# Side-chain changes in a minibinder and their predicted effects

The target is the gamma-butyrobetaine hydroxylase-like N-terminal domain-containing protein from Pirellula sp. SH-Sr6A.

Target sequence: MMHRPKSLKLSPRRSLEIEWDDGAVLDYPFRHLRDACPCATCKEKKRASDGKPANPLAILAPSETVPLSVAEVRPVGNYAYNIGFSDGHSSGLFTIEYLRQIGKPMPPP

Starting binder sequence: SRAERRAMRDELFAFMAREGDRLIAKHGSEVLPEGFERVAEHYNRMLDAGASKEEILAQLRRDFDEIDREAS

The two are predicted to dock like this:
Amino acid sequence: MMHRPKSLKLSPRRSLEIEWDDGAVLDYPFRHLRDACPCATCKEKKRASDGKPANPLAILAPSETVPLSVAEVRPVGNYAYNIGFSDGHSSGLFTIEYLRQIGKPMPPP
Amino acid sequence: SRAERRAMRDELFAFMAREGDRLIAKHGSEVLPEGFERVAEHYNRMLDAGASKEEILAQLRRDFDEIDREAS
Repeated sequence: MMHRPKSLKLSPRRSLEIEWDDGAVLDYPFRHLRDACPCATCKEKKRASDGKPANPLAILAPSETVPLSVAEVRPVGNYAYNIGFSDGHSSGLFTIEYLRQIGKPMPPP
Repeated sequence: SRAERRAMRDELFAFMAREGDRLIAKHGSEVLPEGFERVAEHYNRMLDAGASKEEILAQLRRDFDEIDREAS
């Protein structure tokens, strides 16, 4: 049975919190959402770094030196959200099922 | 242009929302979440690969037709 979000809110911990209709409250740190983005570019970037030595000429892009934030959360029908990030990446479409799958337990109080 | 890419995404999202709502209204719980996962995967992959709006719409139509068929 697929659970549905009841509410979404931004937390002071730079995370998205989703309350689900079964009573679960899951935490989505912004970096976690960005790393889990289902776009092909994000997946290719992770695979490309696999098994290679560190690039000695790597220079951080300006967007990598500032804290990541979520700029936009847009519902797409009743089954997905488009989440846009402060680094300009906004193409990712996260299904409700995927969001349930990648959610983390709330940190202790 | 950036405005054109945003307009394309807005149009694609509207299509996906209308079709998803239509199929859920038609079939209710018979619509499986795996179908919508395929829609999202194809959208994400094709958009990143630089596919045209028309190419993406054609694929999404096939995906929604498949969902309709599977739920029937």

All structures and binding effects here are computed predictions, and experiments might show otherwise.

## 1. Position 13

Changing F to L at binder position 13 leaves predicted binding essentially unchanged. The phenylalanine lies against target R74, V76 and N82, whereas leucine retains only N82. Binder A17 now meets V76 and binder R9 forms a salt bridge with target E72, which may compensate. The starting sequence remains the working design.

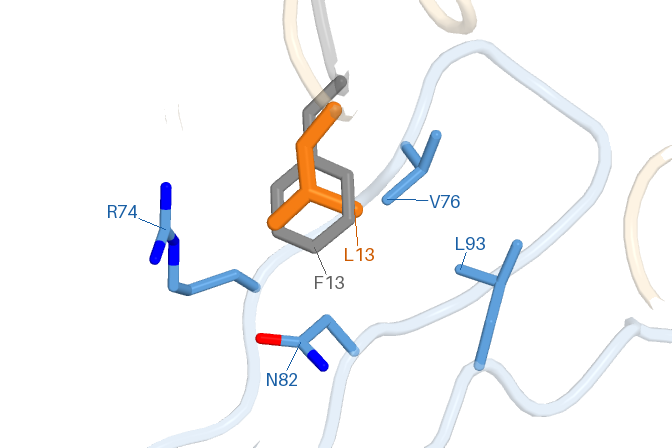
F to L at position 13, with the old side chain gray, the new one orange, and target R74, V76, N82 and L93 blue. Here and below, any dashes link polar atoms that lie close in one sampled model; only those that persist from model to model count as bonds in the text.

## 2. Positions 16, 21 and 48

With M to F at position 16, D to A at 21 and D to N at 48, predicted binding is greatly reduced. In the working design, M16 rests on target L93 and D48 hydrogen-bonds to target A40 and T41. The mutant cannot be placed reliably, so its contacts cannot identify the harmful change.

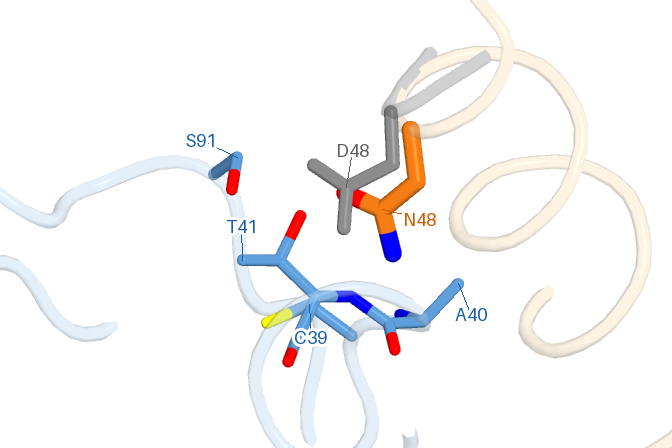
D to N at position 48, overlaid on the earlier pose, beside target C39, A40 and T41.

## 3. Positions 33 and 36

This mutant combines P to I at position 33 with F to L at 36, and predicted binding is improved. Isoleucine settles against target M2 and E97, which proline only grazes, while leucine keeps the contact with target Y79. Binder D21 also gains a hydrogen bond to the target's N78 backbone. Fuller packing may explain the gain, though neither change is tested alone. Both enter the working design.

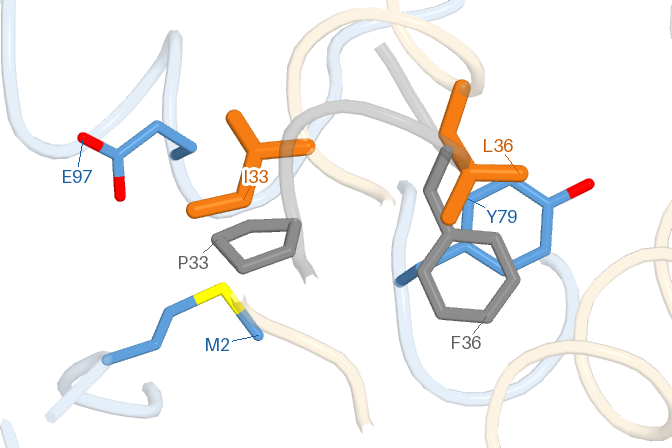
P to I at position 33 and F to L at 36, with target M2, Y79 and E97.

## 4. Positions 9 and 36

R to H at position 9 and L to A at 36 sharply reduce predicted binding, leaving no dependable model of the complex. Histidine may fall short of arginine's hydrogen bond to target S90, and alanine offers target Y79 much less nonpolar surface than leucine.

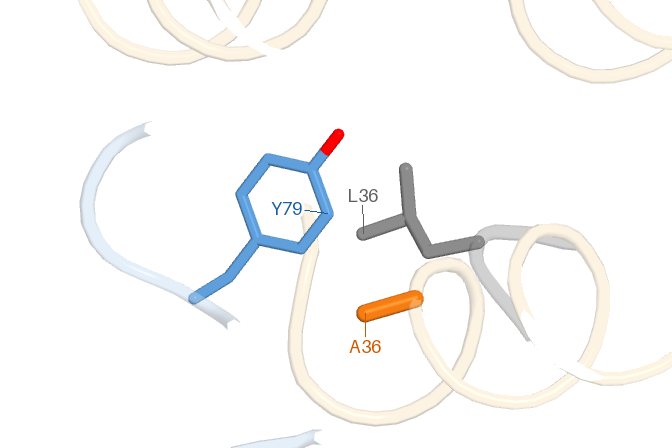
L to A at position 36, with target Y79.

## 5. Positions 6, 17 and 30

After R to E at position 6, A to F at 17 and E to K at 30, predicted binding is greatly reduced. The binder's placement becomes uncertain, and each change is suspect. The first puts a negative charge where arginine pairs with target E72, the second adds bulk against target V76, and the third removes a hydrogen-bond acceptor for the target's M1 and M2 backbone.

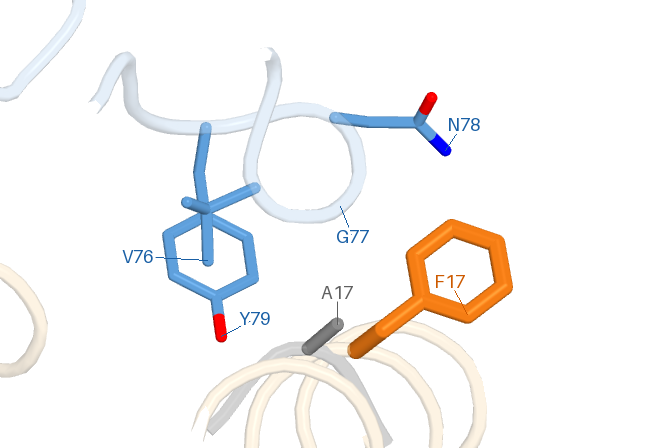
A to F at position 17, with target V76, G77, N78 and Y79.

## 6. Position 41

E to Q at position 41 reduces predicted binding. Neither side chain touches the target consistently. Binder E30 loses a hydrogen bond to the target's M2 backbone while binder R9 gains one to the S90 backbone, an exchange that does not clearly explain the result.

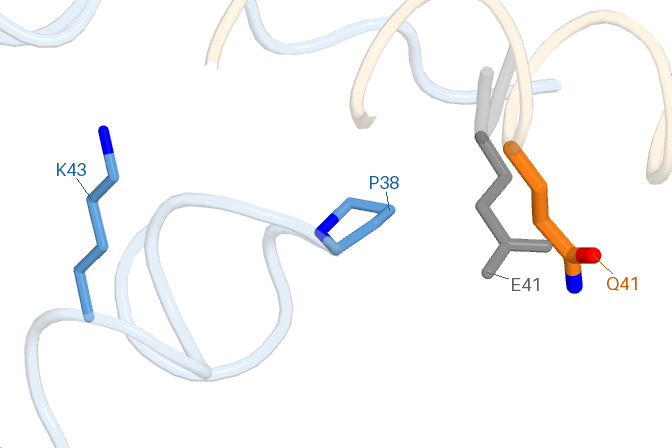
E to Q at position 41, with target P38 and K43.

## 7. Position 48

With D to E at position 48, predicted binding is about unchanged. The longer glutamate packs against and hydrogen-bonds to target T41, which aspartate only brushes in the working design. These added contacts bring no evident benefit, and the change is not kept.

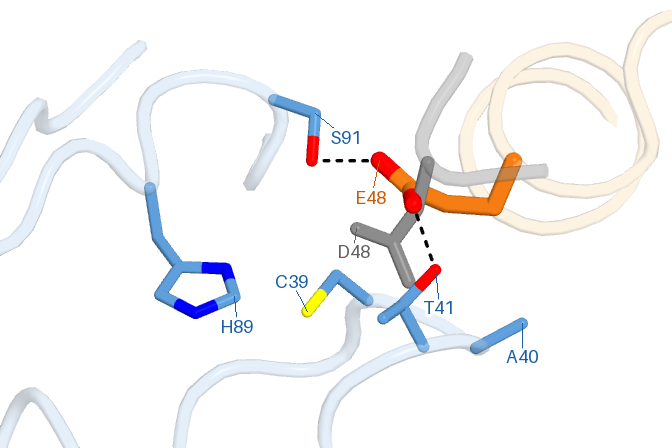
D to E at position 48, with target C39, T41 and H89.

## 8. Positions 3, 27 and 48

Combining A to S at position 3, H to Y at 27 and D to E at 48 improves predicted binding. Glutamate now lies against target C39, while positions 3 and 27 make no lasting target contact before or after. Since glutamate alone is neutral, the other changes may act indirectly, but the contacts do not show how. All three are carried forward.

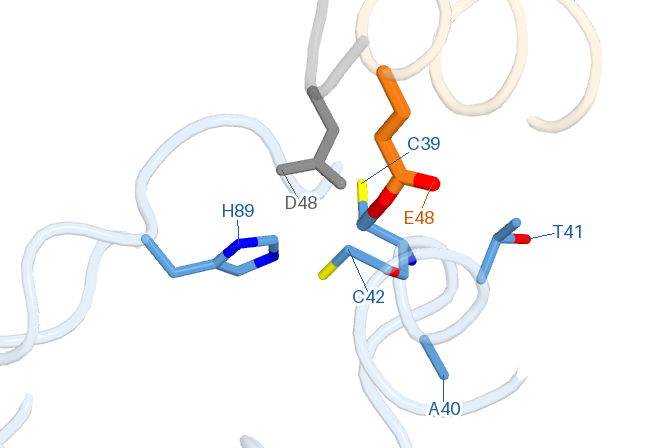
D to E at position 48, with target C39, T41, C42 and H89.

## 9. Position 13

F to I at position 13 gives improved predicted binding. Isoleucine keeps target V76 and N82 but gives up the ring's contacts with R74 and L93, and binder N44 gains contact with target G92. Leucine is neutral in the earlier background, so isoleucine's branching near the backbone may suit this surface better. The working design takes I13.

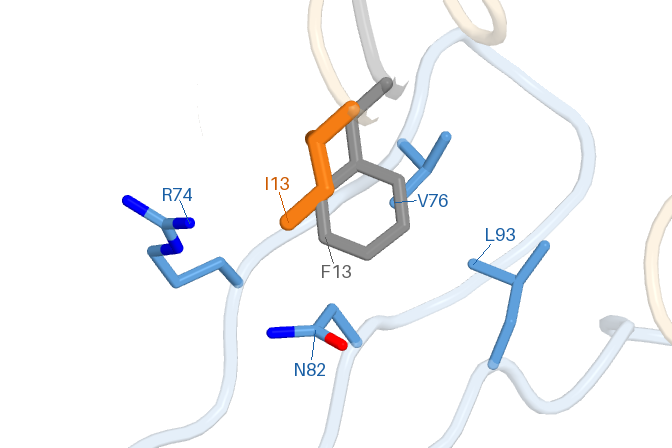
F to I at position 13, with target R74, V76, N82 and L93.

## 10. Positions 10 and 21

When D to E at position 10 accompanies D to R at 21, predicted binding is strongly reduced. The salt bridge from position 10 to target R74 survives, but arginine loses aspartate's hydrogen bonds to target N78, suggesting that this loop prefers a short acceptor. Binder E37 also loses its hydrogen bond to target T95. Either change could contribute.

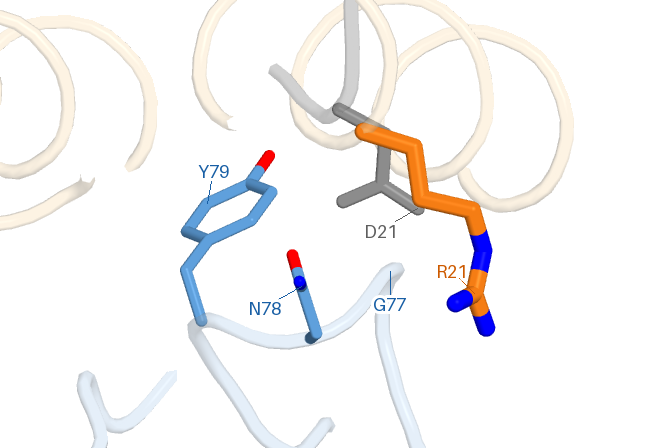
D to R at position 21, with target G77, N78 and Y79.

## 11. Positions 24, 36 and 48

The changes are I to M at position 24, L to V at 36 and E to D at 48, and predicted binding is greatly reduced. Positions 24 and 36 still touch target Y79, and position 48 remains peripheral. However, binder D21 loses its hold on target G77 and N78, so repacking around Y79 may disturb the adjoining loop contacts.

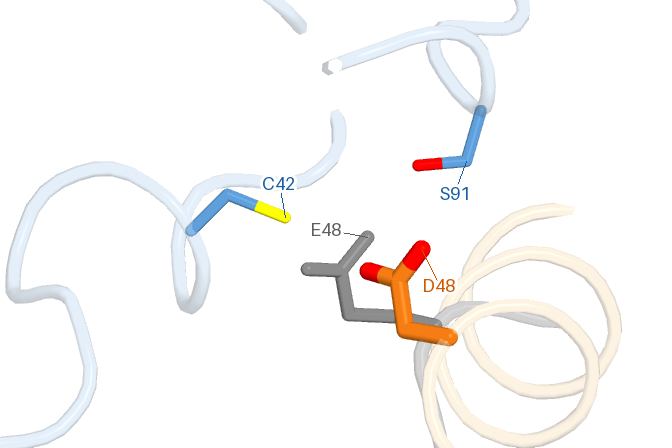
E to D at position 48, with the old binder overlaid on the new pose, beside target C42 and S91.

## 12. Positions 13, 40 and 43

I to L at position 13, A to L at 40 and Y to V at 43 bring a large reduction in predicted binding. The binder shifts: its L13 lacks the contact with target V76, and its M16 and V43 fail to meet target L93. Leucine 40 still touches L93, and its bulk may hold those neighbors away.

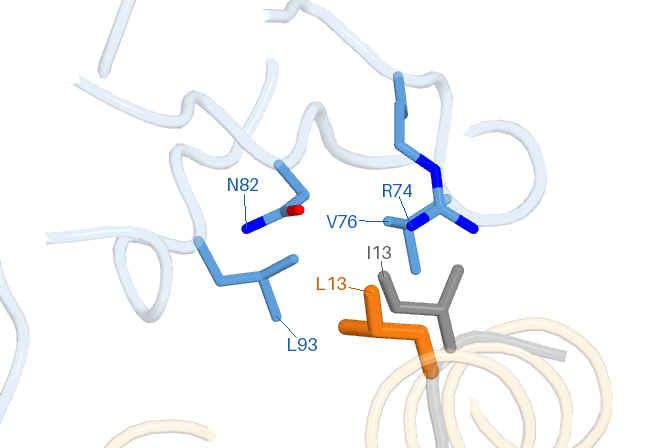
I to L at position 13, with target R74, V76, N82 and L93.

## 13. Positions 9 and 65

With R to K at position 9 and D to A at 65, predicted binding is improved. Both basic side chains merely graze target S91, and position 65 stays off the interface. Binder I13 gains contact with target R74, and binder S29 with target M2, so the benefit may be indirect. Both changes join the working design.

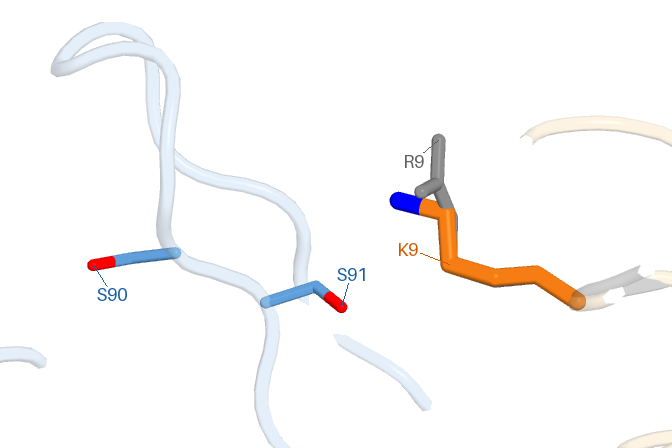
R to K at position 9, with target S90 and S91.

## 14. Position 17

A to L at position 17 greatly reduces predicted binding, and no reliable bound arrangement emerges. Alanine's methyl group already reaches target V76, so leucine probably has too little room.

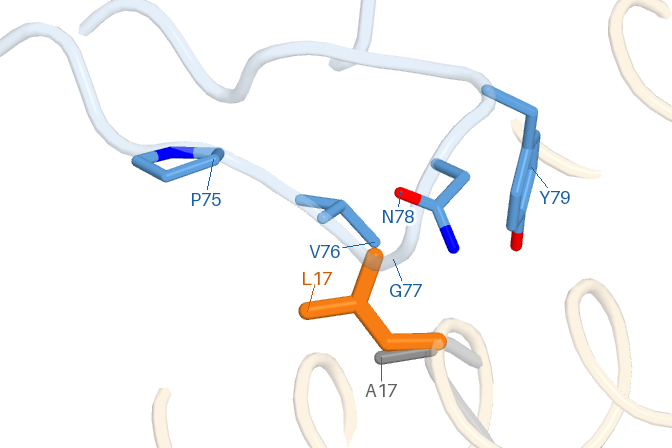
A to L at position 17, overlaid on the earlier pose, beside target V76, G77 and Y79.

## 15. Positions 20 and 43

For G to L at position 20 with Y to W at 43, predicted binding is much reduced. In the working design, G20 skims target Y79 and Y43 leans on target L93. Either enlargement could crowd the interface, though the mutant's placement is too uncertain to tell.

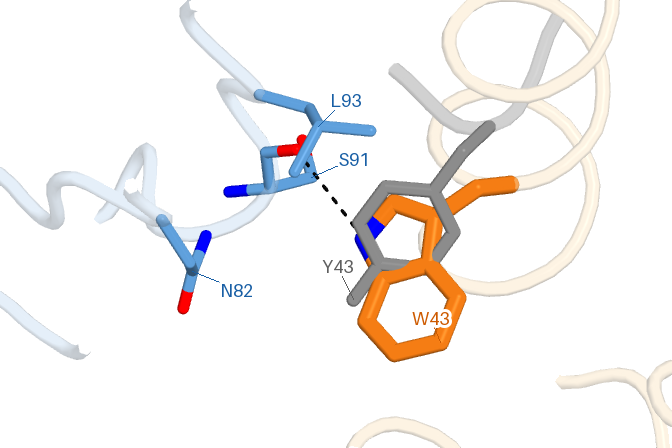
Y to W at position 43, with target N82, S91 and L93.

## 16. Positions 17, 20 and 36

Together, A to Y at position 17, G to W at 20 and L to I at 36 severely reduce predicted binding. No trustworthy complex results. Large rings replace tiny residues facing target V76 and Y79, making crowding plausible, although the change at 36 may also contribute.

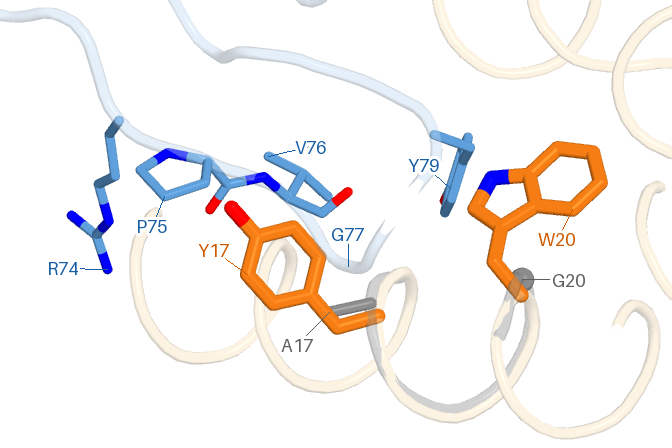
A to Y at position 17 and G to W at 20, overlaid on the earlier pose, beside target V76, G77 and Y79.

## 17. Positions 17, 36 and 44

This mutant carries A to M at position 17, L to F at 36 and N to D at 44, and predicted binding is greatly reduced. The working design's N44 nestles among target C37, C39, G92 and L93 and hydrogen-bonds to the L93 backbone. Aspartate would bring charge there and remove a donor, but bulk at 17 could equally be responsible. The mutant's own contacts cannot be assigned.

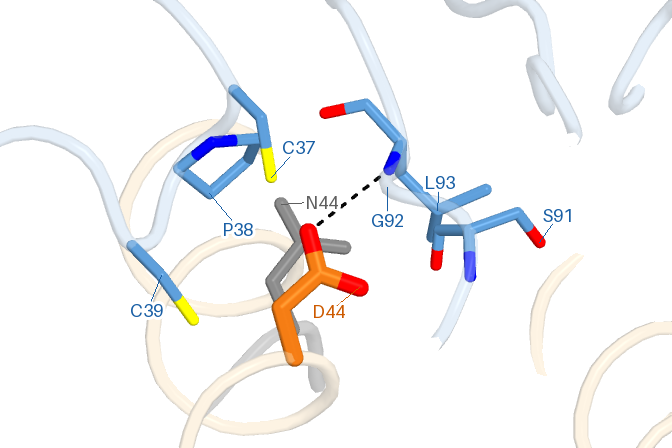
N to D at position 44, with target C37, C39, G92 and L93.

## 18. Position 36

On its own, L to I at position 36 sharply reduces predicted binding. Isoleucine keeps target Y79 and adds T95, but binder S29 and I33 lose target M2, and binder E37 no longer lies against T95. Branching near the backbone may alter how the second helix sits, consistent with the earlier mutant containing valine here.

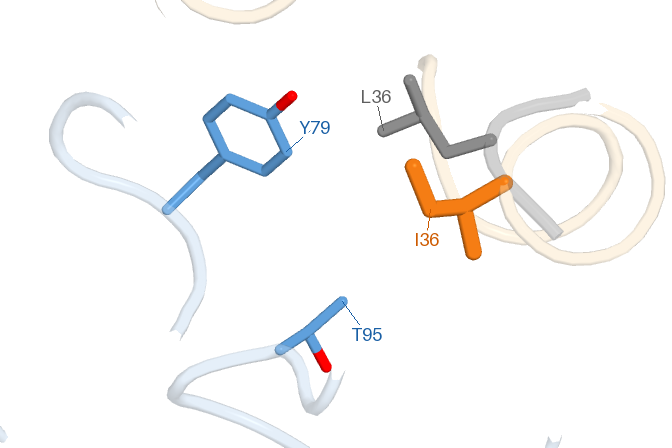
L to I at position 36, with the old binder overlaid on the new pose, beside target Y79 and T95.

## The resulting design

Mutant 13 is the best overall, with predicted binding greatly improved over the start. It carries the new residues S3, K9, I13, Y27, I33, L36, E48 and A65.

Final binder sequence: SRSERRAMKDELIAFMAREGDRLIAKYGSEVLIEGLERVAEHYNRMLEAGASKEEILAQLRRDFAEIDREAS

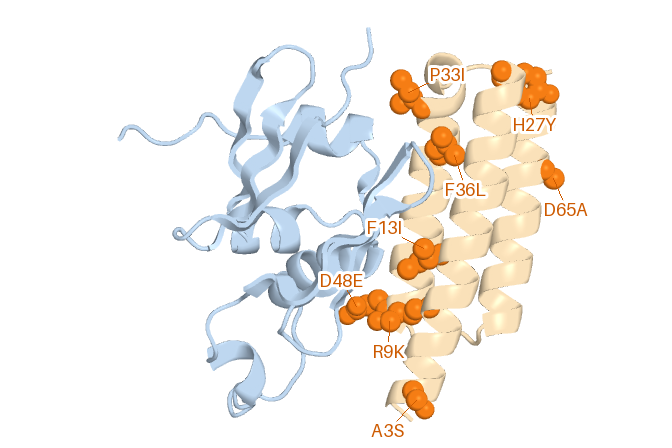
The final complex, with the target pale blue, the binder pale orange and side chains that differ from the start as orange spheres.

## What the target wants

The predictions favor a closely fitted, largely nonpolar center. Binder I13 and A17 cover target V76, binder I24 and L36 meet target Y79, and binder M16, A40 and Y43 gather around target L93. Single changes give the firmest evidence, favoring isoleucine over phenylalanine at 13, alanine over leucine at 17 and leucine over isoleucine at 36.

Around this center, the favored designs pair binder R6 and D10 with the opposite charges of target E72 and R74. They keep short hydrogen-bonding side chains, binder D21 and N44, at target N78 and the L93 backbone, and set binder I33 against target M2. These preferences are less certain because they rest on combined changes.

The predictions argue against bulk at binder position 17 and probably 20, and against branching near the backbone at 36. More tentatively, they disfavor reversing the charge at 6 or 21 and introducing a negative charge at 44.